The target is UPF0235 protein H3C57_05075, from Gammaproteobacteria.

Target sequence: MAARPELLCGRWENDCLVLPVRVRARTRRLELGAPRAGRLQLSLTAPPLDGRANAQAQELLADHFGVNASRISLVQGASSRDKLFRIDAPSRLPPQLLQA

Starting minibinder sequence: SEFEGLSDAEVEEVLARLLEYGFGPDSEEDARLDRLHQEFKAAARRGDHRQAARAAERAIRFLEQSDEPEFQYFRDVYELMYRYFRRLIRAQQ

Structure prediction before any mutation:
């Protein structure tokens, strides 16, 4: 079993990564940024109020963590900038989460 | 604005979503916005149309001071809310 690298934010629960994020909506492009204050920063183009931002966040995380979006669940913060996601068995970790 | 031409039902759906929304304060600026948002929500929930319109106007004035796209989106939302509650005030006469 390979050792898990130390993460700048988030924690493991068995094979699931529990990941706090902060969303910024209506940005110019979809982007995964560095953690700040213990939250991974997500820039989303979708507006905040109609649910599209949550779906877009799931798609962005799926791309960067190498899983299908169906393996990502929103645990808290459906109607908040601060969200908690659960990622089931990610196949990779984006470098933004890893110590330099 | 993406909020032009909405039906009454669509405006009420925006209101419902706004009432559920939490800003989650992360800075002094976010905390200020959150307080204005809570004032709006409380007035709207109790049916106090005049206070809801006043709170929306205060939120608009705060939000227009920033160029951040998310703040400008919420400024447009609160402009819609201001017009909606002003219309409700007129309908009571």

However plausible they look, the structures and binding effects described here are all computed predictions, not measurements.

## Step 1: p.Gly22Glu

The swap p.Gly22Glu, in a binder loop, is predicted to stabilize the complex. Gly22 makes a backbone-to-backbone hydrogen bond with target Ser79. Glu22 keeps it, bonds in the same way to target Arg81 and rests against target Ser80, although binder Arg17 loses its hydrogen bond to the backbone of target Leu49. The gain probably reflects a closer fit between binder and target loops, since the new acid forms no salt bridge. This design becomes the parent, the one that the next swap is made in and compared with.

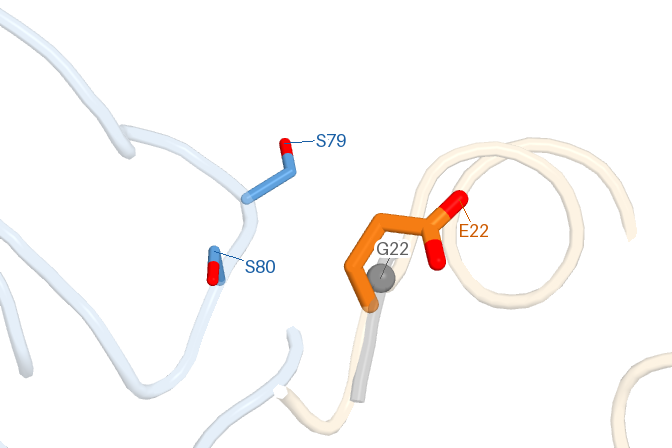
The p.Gly22Glu swap beside target Ser79 and Ser80, with the old residue in gray, the new side chain in orange and target residues in blue. Dashes in these pictures mark polar contacts in a single prediction; only those that persist from model to model count as bonds in the text.

## Step 2: p.Phe74Gln

With p.Phe74Gln, in binder helix 4, predicted binding is weaker. The phenylalanine ring lies against Pro48 and Leu49 in a target loop, whereas glutamine only grazes them. Both target residues are nonpolar, so a smaller, polar side chain probably covers them less well. The parent keeps Phe74.

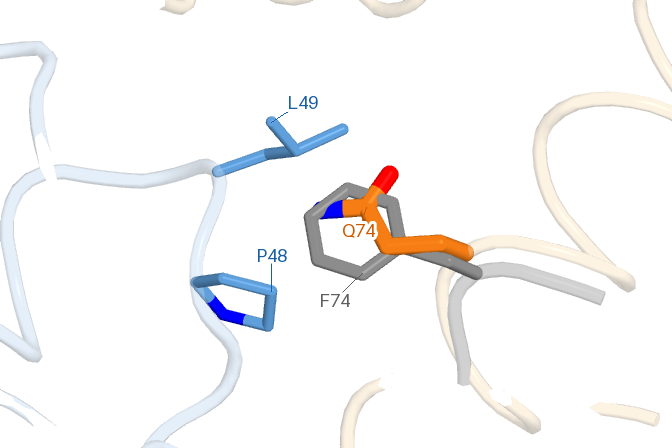
The p.Phe74Gln swap with target Pro48 and Leu49.

## Step 3: p.Glu70Arg

Also in helix 4, p.Glu70Arg is predicted to be severely damaging. Glu70 forms a salt bridge with target Arg81, sits against target Arg24 and Ala25, and hydrogen bonds to the Ala25 backbone. Arg70 trades all of this for a backbone hydrogen bond with target Arg26 and brings a positive charge close to Arg24.

The binder's loop contacts also shift: Phe23 and Gly24 lose their backbone bonds to target Arg22, and Gly24 and Asp26 engage target Arg81 in place of Phe23. Turning attraction into repulsion on an arginine-rich surface is the likely cause of the drop. Glu70 stays.

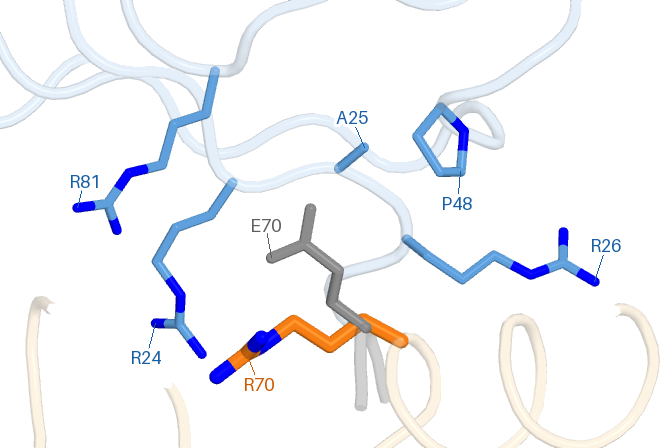
The p.Glu70Arg swap among target Arg24, Ala25, Arg26, Pro48 and Arg81.

## Step 4: p.Pro69Glu

One position earlier in the same helix, p.Pro69Glu leaves predicted binding essentially unchanged. Proline and glutamate both lean on Arg26 in a target loop, and the acid forms no salt bridge with it. Placing opposite charges side by side does not ensure that they pair. The swap is not kept.

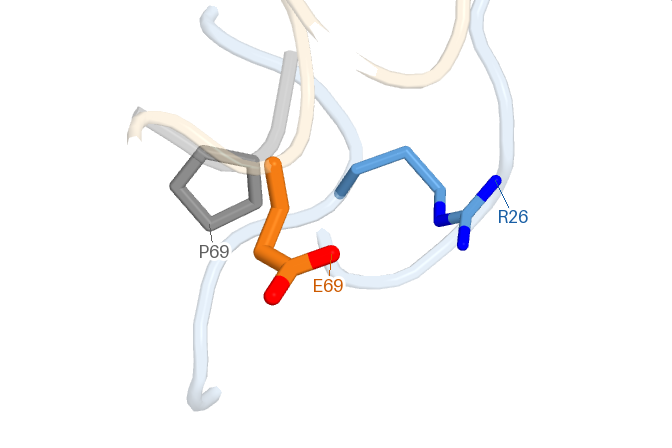
The p.Pro69Glu swap next to target Arg26.

## Step 5: p.Pro69Gly

At the same position, p.Pro69Gly scores above the parent. Glycine barely reaches target Arg26, which proline rests against, so the contacts do not explain the gain. Glycine's small size or backbone freedom may let neighboring binder residues settle better. Merely removing proline seems insufficient, because glutamate brings no such benefit. The parent now carries both Glu22 and Gly69.

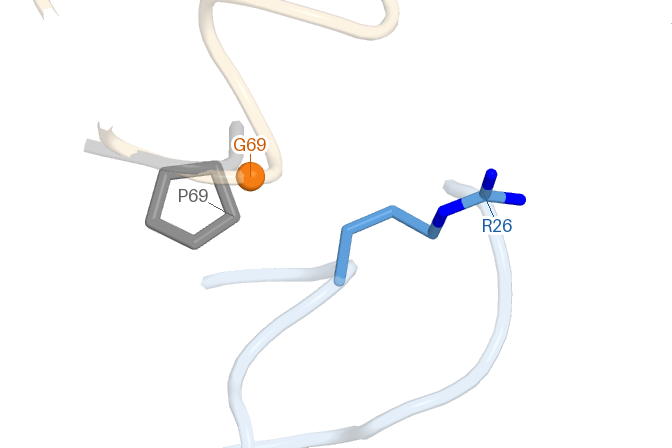
The p.Pro69Gly swap next to target Arg26.

## Step 6: p.Ser1Asn

At the binder's amino terminus, p.Ser1Asn scores about level with the parent. Neither small polar residue makes lasting contact with the target, so the interface has little to gain or lose. Ser1 remains.

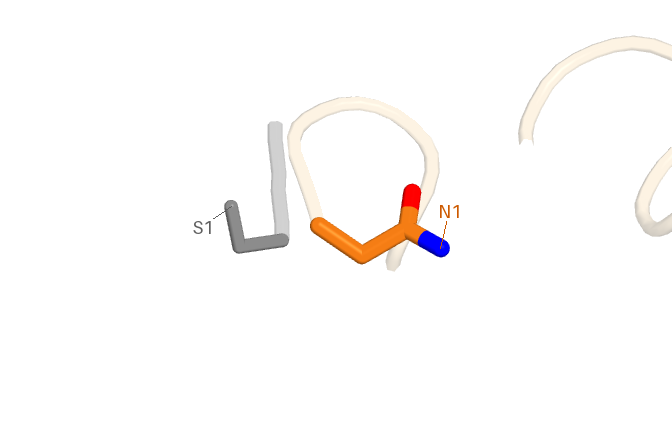
The p.Ser1Asn swap, with no target residue near enough to be drawn.

## Step 7: p.Arg17Ala

In binder helix 1, p.Arg17Ala is predicted to be tolerated, with no clear gain or loss. In the current parent, Arg17 again hydrogen bonds to the backbone of target Leu49, and it lies along target Leu49 and Asp50. Alanine only brushes Leu49. The arginine's contacts apparently add little net stability, perhaps because holding a long, flexible side chain still has its own cost. The parent retains Arg17.

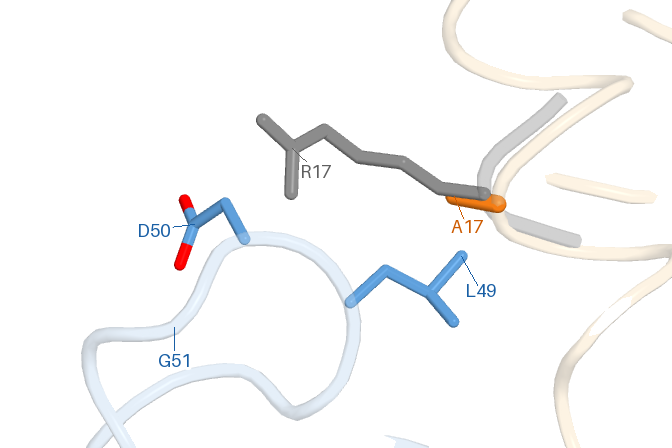
The p.Arg17Ala swap facing target Leu49, Asp50 and Gly51.

## Step 8: p.Asp26Glu

Predicted binding is about the same after p.Asp26Glu, in a binder loop. Asp26 rests on target Arg22 and forms salt bridges with Arg22, Arg24 and Arg36 on the target's strands. The longer glutamate keeps these contacts except the bridge to Arg24. Either acid seems to suit this basic cluster, and Asp26 is left in place.

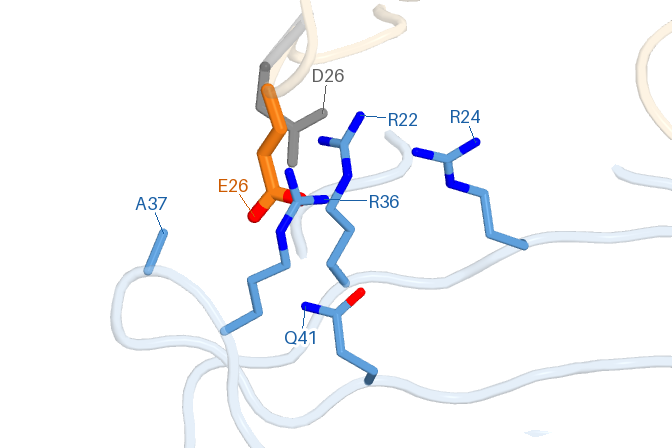
The p.Asp26Glu swap with target Arg22, Arg24, Arg36, Ala37 and Gln41.

## Step 9: p.Arg17Lys

Back in helix 1, p.Arg17Lys scores neither clearly above nor below the parent. Lysine preserves the positive charge and the packing against target Leu49, but loses the backbone hydrogen bond and the contact with target Asp50. Together with the alanine result, this suggests that both are dispensable. The parent is unchanged.

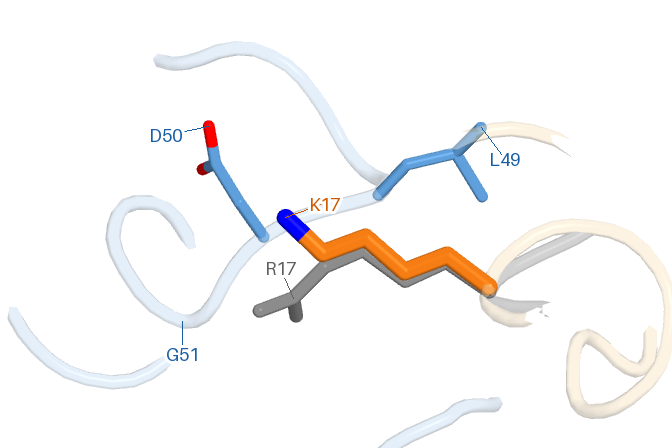
The p.Arg17Lys swap facing target Leu49, Asp50 and Gly51.

## Step 10: p.Glu70Met

The helix 4 swap p.Glu70Met is predicted to destabilize the complex. Methionine lies against target Arg81 but cannot form a salt bridge, and the glutamate's contacts with target Arg24 and Ala25 disappear. Binder Asp26 and Asp30 also lose their bridges to Arg24, and Asp26 no longer rests on target Arg22.

With a neutral residue faring worse and a positive one far worse, negative charge appears to matter at position 70. The glutamate is retained.

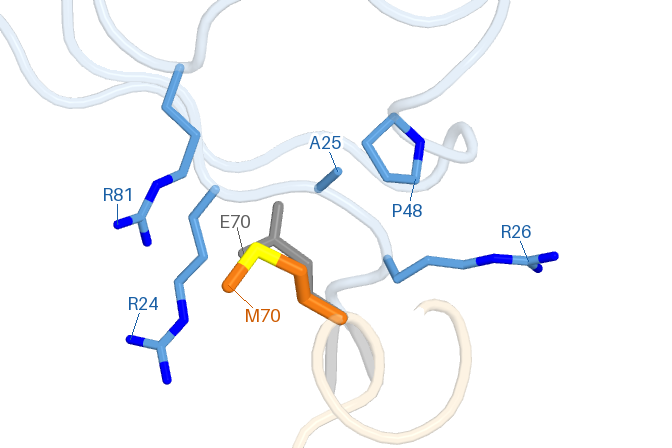
The p.Glu70Met swap among target Arg24, Ala25, Arg26, Pro48 and Arg81.

## Step 11: p.Leu18Glu

With p.Leu18Glu, in helix 1, predicted binding is sharply reduced. Leu18 only skims target Leu49, and glutamate has no stable target contact, so direct contacts hardly explain a loss this large. The leucine may support the binder's own packing near the interface, where a partly buried charge would be costly. The parent keeps Leu18.

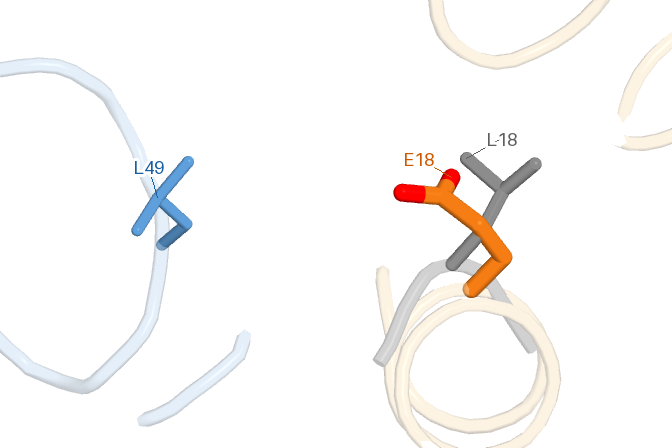
The p.Leu18Glu swap near target Leu49.

## Step 12: p.Phe23Ile

The loop swap p.Phe23Ile is predicted to be neutral. Both side chains sit against target Arg81, and binder Tyr21 picks up a contact with target Ser80. A branched nonpolar residue seems to serve here as well as an aromatic ring. The swap is not carried forward.

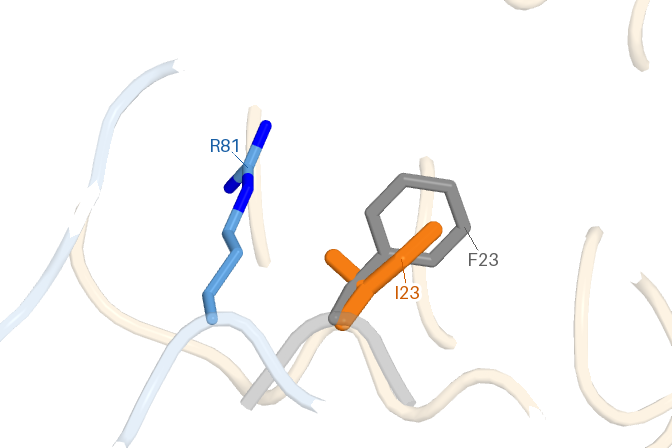
The p.Phe23Ile swap beside target Arg81.

## Step 13: p.Glu4Asp

In the binder's amino-terminal loop, p.Glu4Asp has no appreciable effect on predicted binding. The charge is conserved, and neither acid engages the target consistently, which fits the result. Glu4 stays.

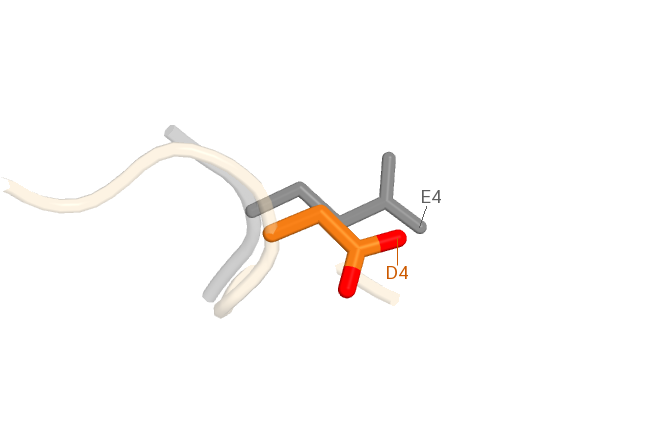
The p.Glu4Asp swap, with no target residue close enough to appear.

## Step 14: p.Phe71Gln

In helix 4, p.Phe71Gln scores roughly the same as the parent. The ring's faint contact with target Arg81 vanishes, and binder Tyr21 stops resting on target Pro48. The same substitution is predicted to be damaging at position 74, probably because that ring covers nonpolar target surface while this one is peripheral. Phe71 remains.

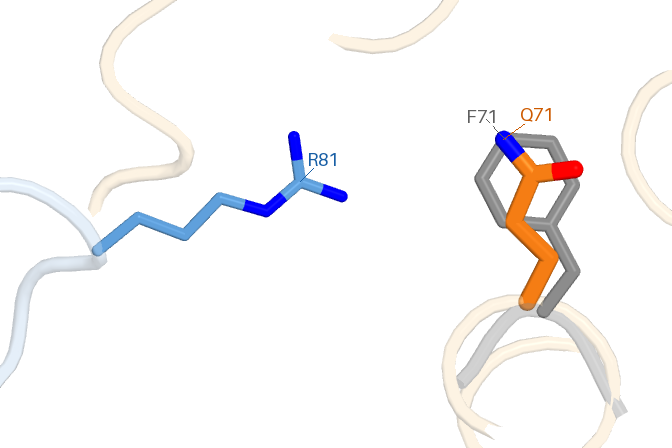
The p.Phe71Gln swap near target Arg81.

## Step 15: p.Glu13Arg

The helix 1 swap p.Glu13Arg is predicted to be tolerated, without benefit. Neither residue holds a contact with the target. Compared with position 70, this suggests that the cost of reversing a charge depends on whether it meets the target's arginines. The parent keeps Glu13.

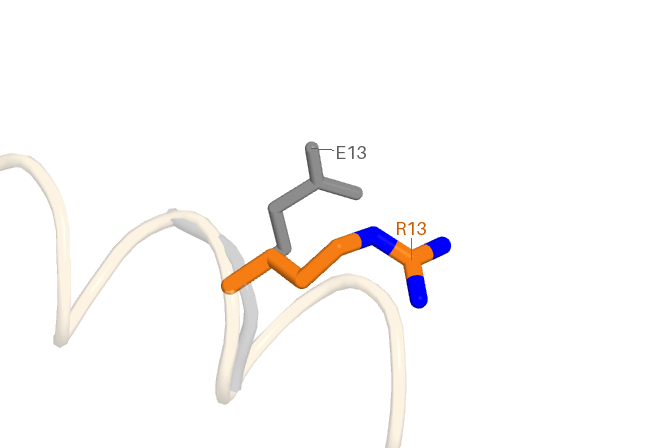
The p.Glu13Arg swap, with no target residue within drawing range.

## Step 16: p.Tyr21Phe

After the loop swap p.Tyr21Phe, predicted binding is practically unchanged. Tyrosine touches target Pro48, Leu49 and Ser79, whereas phenylalanine keeps only Leu49. The hydroxyl and the wider contacts therefore seem to contribute little. Tyr21 is retained.

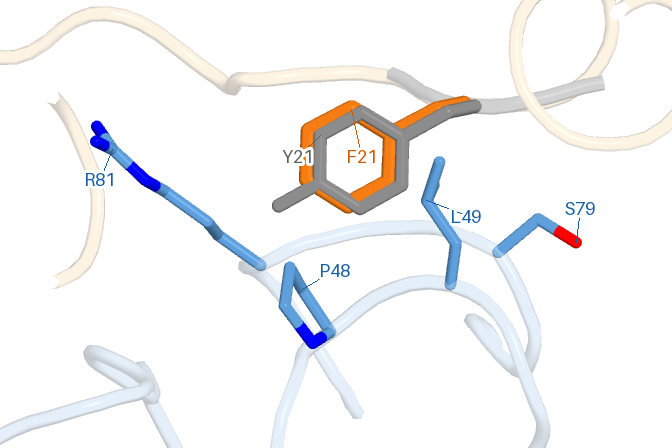
The p.Tyr21Phe swap with target Pro48, Leu49, Ser79 and Arg81.

## The resulting design and what the target favors

The best design combines p.Gly22Glu and p.Pro69Gly. It scores far above the starting binder, and its interface is predicted with confidence.

Final sequence: SEFEGLSDAEVEEVLARLLEYEFGPDSEEDARLDRLHQEFKAAARRGDHRQAARAAERAIRFLEQSDEGEFQYFRDVYELMYRYFRRLIRAQQ

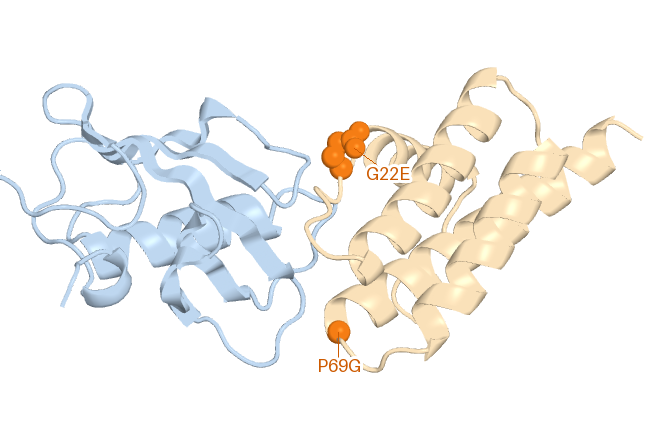
The whole final complex, with the target in pale blue, the binder in pale orange and the changes from the start, p.Gly22Glu and p.Pro69Gly, as orange spheres.

The predictions favor acidic side chains facing the target's Arg22, Arg24, Arg36 and Arg81. Binder Glu70 is the clearest case, and position 26 accepts either acid. Binder Asp30 also bridges to this cluster, and Glu2 to target Arg26, though neither is tested by a swap.

They also favor nonpolar cover for target Pro48 and Leu49. Binder Phe74 has the most direct support, alongside the untested Tyr73 and Val77 and either tyrosine or phenylalanine at position 21. Leu18 is worth preserving despite its slight target contact.

Along the target loop from Ser79 to Arg81, the models prefer glutamate to glycine at binder position 22 and accept phenylalanine or isoleucine at 23. At binder position 69 they prefer glycine to proline or glutamate, for reasons the contacts leave open. Positions 1, 4, 13, 17 and 71 tolerate the swaps tried. The predictions argue against a neutral or positive residue at 70, a polar replacement for the ring at 74, and an acid at 18.